# Nanobody substitutions against the tryptophan synthase alpha chain

The target is the tryptophan synthase alpha chain (TrpA) of Haloarcula marismortui.

Target sequence: MGLERAFADEPAFVPYLAAGDPNYEASLEYVEALARGGADVIELGLPFSEPIAEGKTIQNAIVRSLEAGMTPDRFFQFVEDLDVDVPLVCMTYYNLIYQYGEGDSESRSDSENASGETASQGPRPFVEKAAAVGIEGLVVPDLPGEEAGPLRTACDEFDLDLVFIVAPTTKGDRLERMLEQVSGYVYVQARLGVTGAREDVDDATEDSLARLSDWDVPKAVGFGIKTGAHAERIVSAGADGIIVGSALVDIVAEGHENGDSTDAVADRLEAKARELKEGALRGAAERPQPERT

Starting nanobody binder, numbered sequentially along its chain: EVQLVESGGGLVQAGGSLRLSCAASGFTFSDAYMGWYRQAPGKQRVVVAVITSGGSTKYSNSVKGRFTISRDNAKNTVYLQMNSLKPEDTAVYYCARTYYGDYFTLYDHWGQGTQVTVSS

All structures and binding effects here come from computation rather than measurement.

## CDR1, CDR2 and the CDR3 loop

The first variant combines Y33H in CDR1 with V50L in CDR2. Binder Tyr33 has no stable target contact, while binder Val50 rests on target Ala53. What do these substitutions do to binding?

Predicted binding is about the same, so the starting design remains the parent sequence. Binder Leu50 reaches target Ile52 as well as Ala53, but binder Lys58 leaves that isoleucine and binder Tyr100 loses some packing. The gains and losses may cancel.

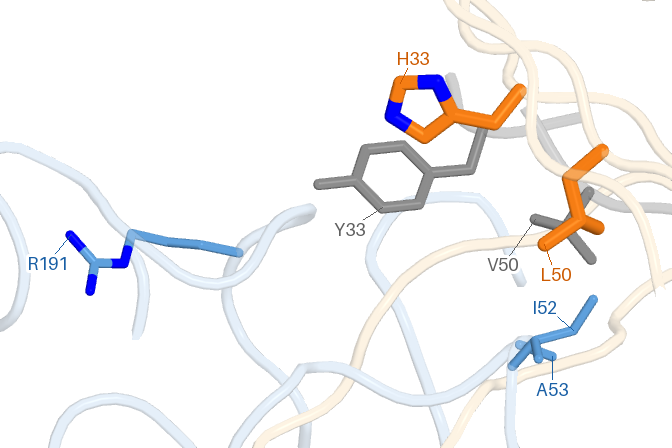
V50L and Y33H are shown with target Ile52, Ala53 and Arg191, with old side chains gray, new ones orange and target residues blue. Dashes in these pictures mark polar contacts in a single prediction; some don't hold up in repeat predictions, and the text doesn't count them.

In CDR3, binder Asp102 touches target Phe223 and hydrogen-bonds to target Gly245 and Ser246. Binder Tyr107 lies against target Tyr93 and Asp142 and shares a backbone hydrogen bond with target Pro141. What outcome is expected from D102F with Y107I?

Binding is probably diminished, and both are dropped. Binder Phe102 spreads over the same target loops without the hydrogen bonds, and binder Ile107 loses target Tyr93. A carboxylate likely suits those backbone amides better than a phenyl ring does, although either substitution could be responsible.

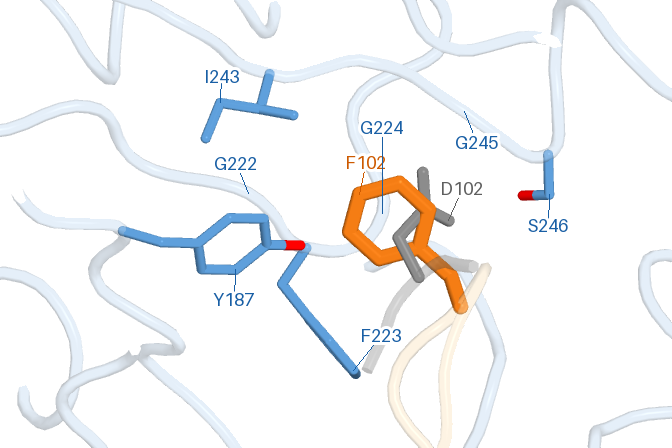
D102F is shown with target Phe223, Gly245 and Ser246.

Binder His109, in CDR3, only grazes target Arg174. Would an H109Y variant lose its grip?

No, its predicted grip tightens, and H109Y enters the parent sequence. Binder Tyr109 now lies against target Arg174. The larger ring plausibly offers the arginine more surface, at least in this background.

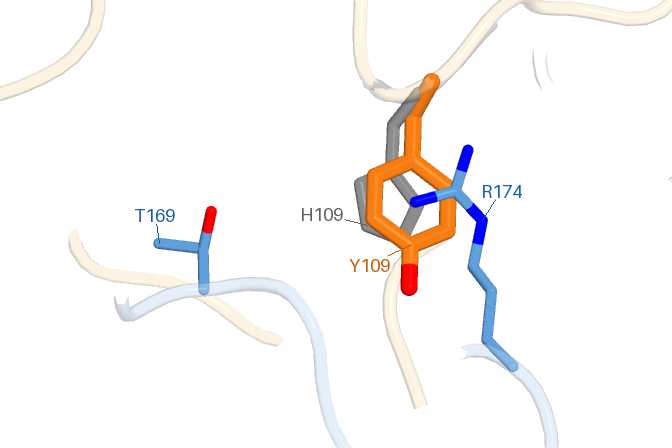
H109Y is shown with target Thr169 and Arg174.

Binder Ser56, in CDR2, makes no lasting contact with the target. For someone deciding whether to order S56D, does it bind better or worse than the parent sequence?

Neither: the prediction is about the same, and S56D is not kept. The aspartate also finds no partner, so its charge is probably too distant to matter.

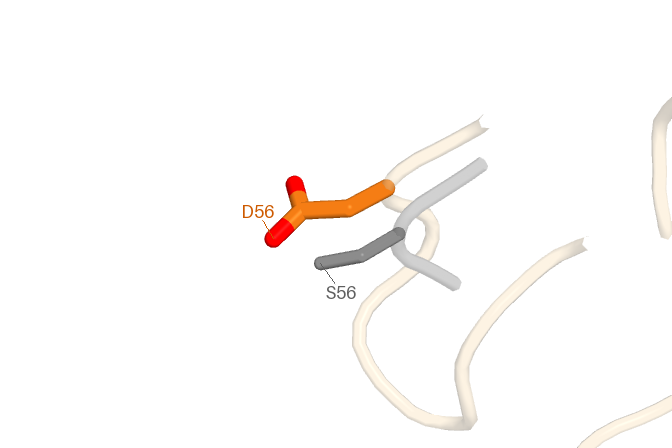
S56D is shown with no target residue near enough to draw.

## The middle of CDR3

Binder Leu106 sits against target Ile165. Is binding tighter or looser after L106I?

Neither, really, in the model, and the parent sequence stands. Binder Ile106 keeps target Ile165 and adds Gln189, while binder Tyr107 loses its backbone bond to target Pro141. The two equally sized aliphatic side chains seem to serve similarly.

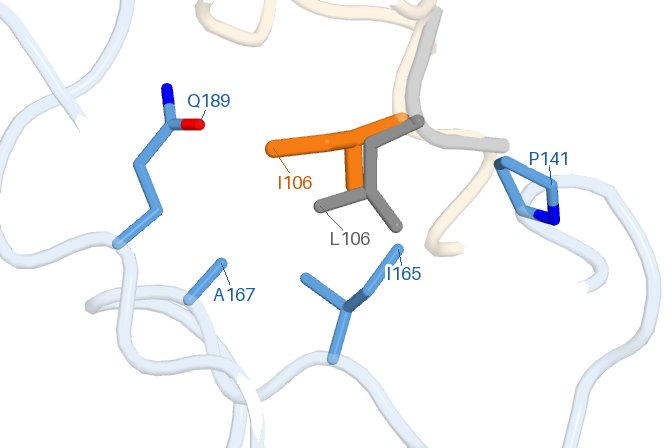
L106I is shown with target Ile165 and Gln189.

Binder Thr105 touches target Ala53 and hydrogen-bonds to target Ala53, Glu54 and Tyr93. Should T105V be a priority for synthesis?

There is no particular reason, since computed binding hardly changes, and it is left out. Valine lacks the hydroxyl but nestles against target Ala53 and Glu54, keeping the backbone bond to target Tyr93. Packing may compensate for the lost hydrogen bonds.

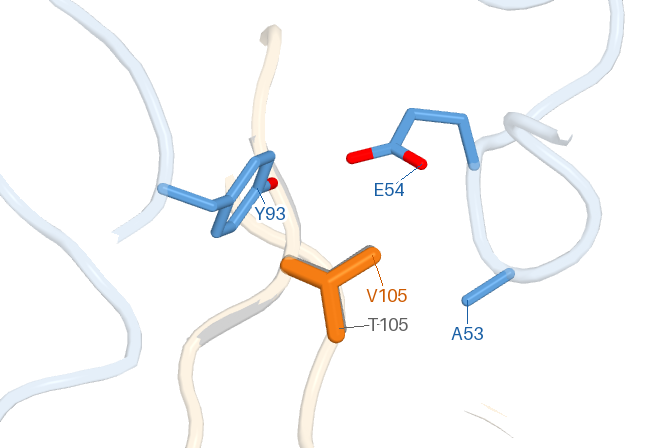
T105V is shown with target Ala53, Glu54 and Tyr93.

Binder Phe27, in CDR1, and Ser56 have no persistent target contacts, whereas binder Leu106 meets target Ile165. What consequence do F27S, S56D and L106I have together?

Essentially none is predicted, and all three are set aside. Binder Ser27 and Asp56 remain unengaged, and binder Ile106 trades target Ile165 for Gln189 and Leu192, apparently an even exchange.

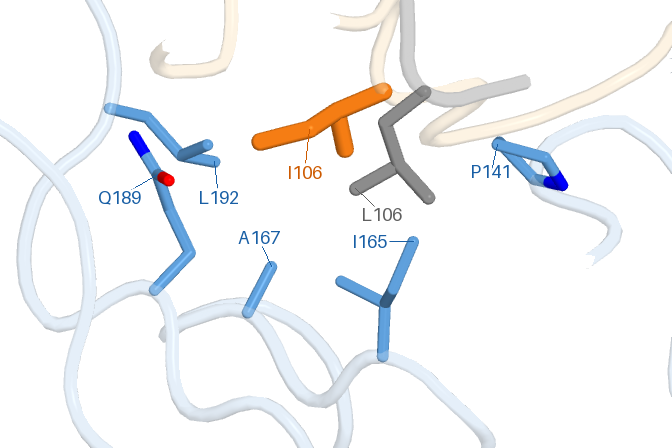
L106I is shown with target Ile165, Gln189 and Leu192.

## CDR1 and the end of CDR3

Binder Tyr33 still lacks a regular partner, and binder Tyr109 leans on target Arg174. What is the expected outcome of Y33H with the reversion Y109H?

Binding is probably improved, and this variant becomes the parent sequence. Binder His109 now both touches and hydrogen-bonds to target Arg174, and binder framework residue Lys43 gains a salt bridge to target Glu102. Only Y33H now separates the design from the start, which hints that it helps. However, binder His33 makes no stable contact and brings no gain alongside V50L, so the mechanism is unclear.

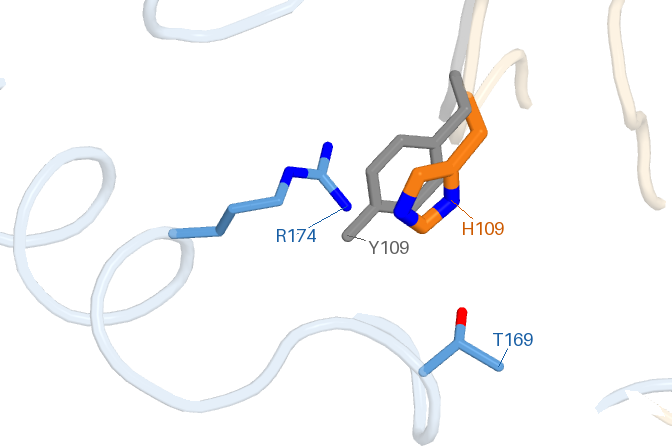
Y109H is shown with target Thr169 and Arg174.

Binder Asp31, in CDR1, has no consistent target contact, while binder His109 engages target Arg174. Would a variant with D31E and H109Y lose grip?

No, its modelled grip stays about the same, and neither is carried forward. Binder Glu31 finds no partner, while binder Tyr109 holds target Arg174 and adds a hydrogen bond to the backbone of target Thr169. Tyrosine may offer little once histidine already engages the arginine.

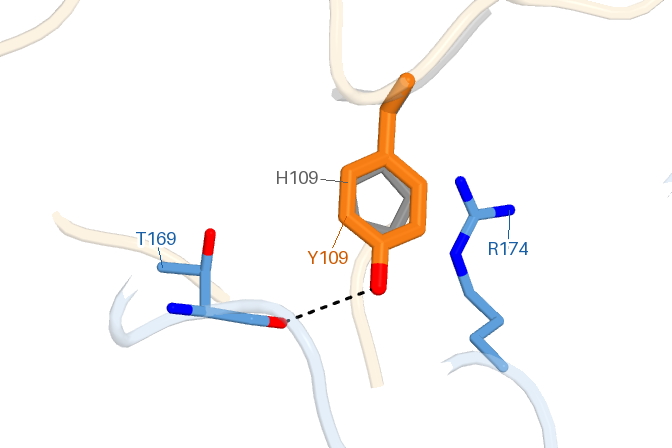
H109Y is shown beside target Thr169 and Arg174.

## The hydrophobic patch and surrounding loops

Binder Phe104 fits against target Met91, Pro141, Ile165 and Tyr187. If F104I were ordered, would it bind better or worse than the parent sequence?

Worse: predicted binding drops, and phenylalanine stays. Isoleucine reaches the same residues, but binder Thr105 and Tyr107 lose contacts with target Tyr93. The flat ring probably fills this hydrophobic patch and supports the loop better than a smaller, branched side chain.

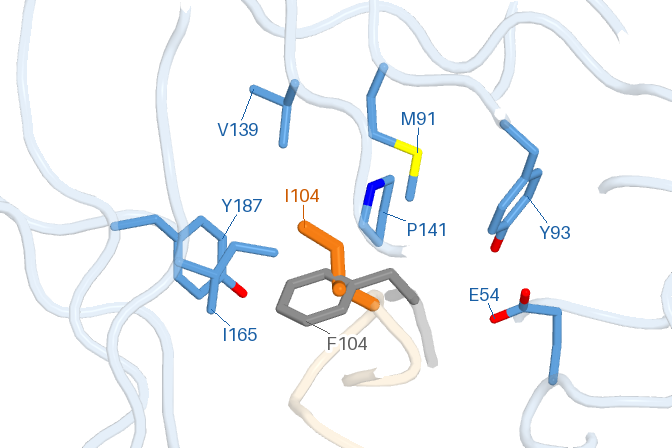
F104I is shown with target Met91, Pro141, Ile165 and Tyr187.

Binder Phe27 has no lasting hold on the target, and binder Leu106 rests on target Ile165. Is binding tighter or looser after F27L with L106I?

It is predicted to be slightly tighter, and both join the parent sequence. Binder Ile106 shifts to target Gln189 and Leu192, binder Tyr99 gains target Gly193, and binder Leu27 stays unengaged. Similar contacts appear in the neutral F27S, S56D and L106I variant, so they do not explain the gain, and neither substitution can take sole credit.

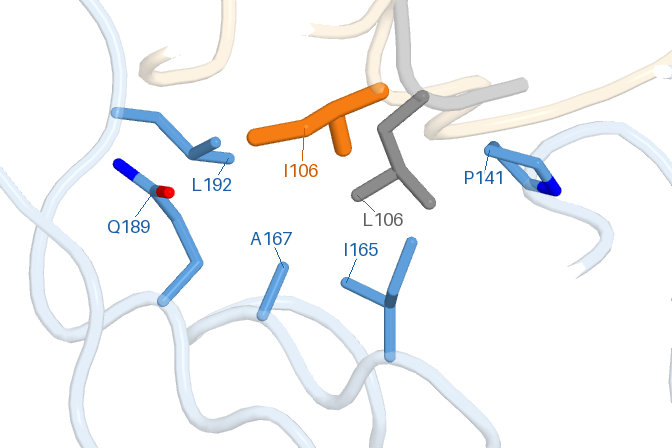
L106I is shown among target Ile165, Gln189 and Leu192.

Binder Ser56 still has no target partner. Does S56D deserve priority in this background?

Not especially: expected binding is unchanged, and serine stays. The aspartate forms no contact and alters none elsewhere, consistent with a position outside the interface.

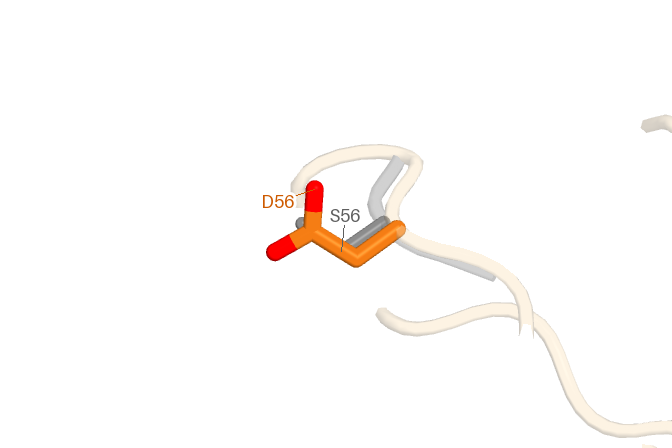
S56D is shown without target residues, none being close enough.

Binder Phe104 now contacts target Pro141, Ile165 and Tyr187. What consequence does F104W have?

Computed binding becomes weaker, so the parent sequence is retained. Tryptophan adds target Met91, but binder Tyr103 loses that same residue and binder Ile106 loses target Leu192. The bulkier ring may displace its neighbours.

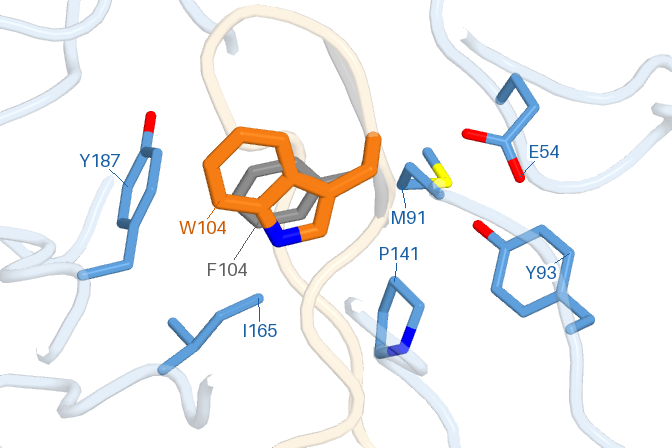
F104W is shown with target Met91, Pro141, Ile165 and Tyr187.

Binder Thr105 hydrogen-bonds to target Ala53, Glu54 and Tyr93. What should be expected of T105M?

Binding is probably unchanged, and threonine stays. Like valine, methionine lies against target Ala53 and Glu54 and preserves the backbone bond to target Tyr93, again suggesting that the hydroxyl is dispensable.

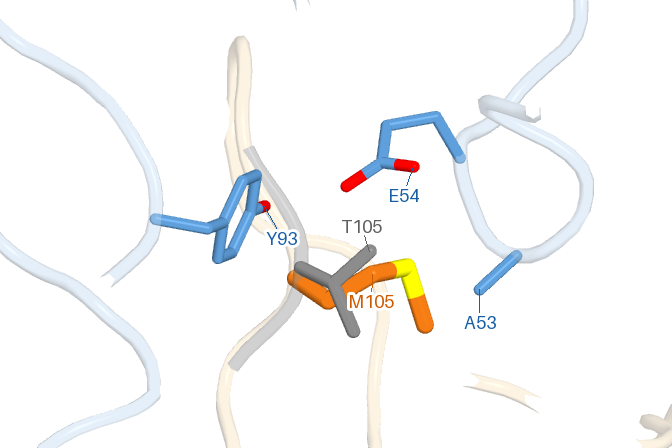
T105M is shown with target Ala53, Glu54 and Tyr93.

## The whole interface

The best design carries F27L, Y33H and L106I. It is predicted to bind far better than the start, and its interface is modelled with confidence.

Final sequence: EVQLVESGGGLVQAGGSLRLSCAASGLTFSDAHMGWYRQAPGKQRVVVAVITSGGSTKYSNSVKGRFTISRDNAKNTVYLQMNSLKPEDTAVYYCARTYYGDYFTIYDHWGQGTQVTVSS

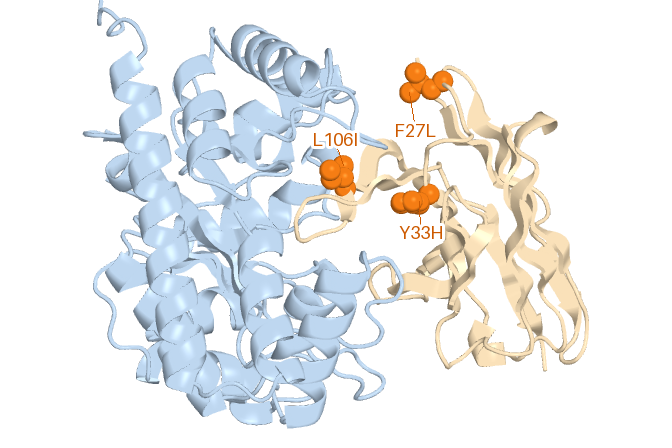
The final complex is shown with the target pale blue, the binder pale orange and the side chains changed by F27L, Y33H and L106I as orange spheres.

The predictions favor an interface carried by CDR3. Binder position 104 prefers phenylalanine to both isoleucine and tryptophan. Binder Tyr103, never varied, packs extensively and hydrogen-bonds to target Glu43. The hydrogen-bonding Asp102 and aromatic Tyr107 of the binder are best retained, though they are tested only together. Binder framework residues Lys43 and Arg45 add salt bridges to target Glu102 and Glu147, respectively.

Elsewhere on the binder, position 105 accepts threonine, valine or methionine, position 106 leucine or isoleucine, and position 109 histidine or tyrosine. Binder Leu27 and His33 accompany predicted gains without stable contacts, while a negative charge at position 56 adds nothing. Above all, the predictions argue against resizing binder Phe104 or jointly replacing binder Asp102 and Tyr107 with nonpolar side chains.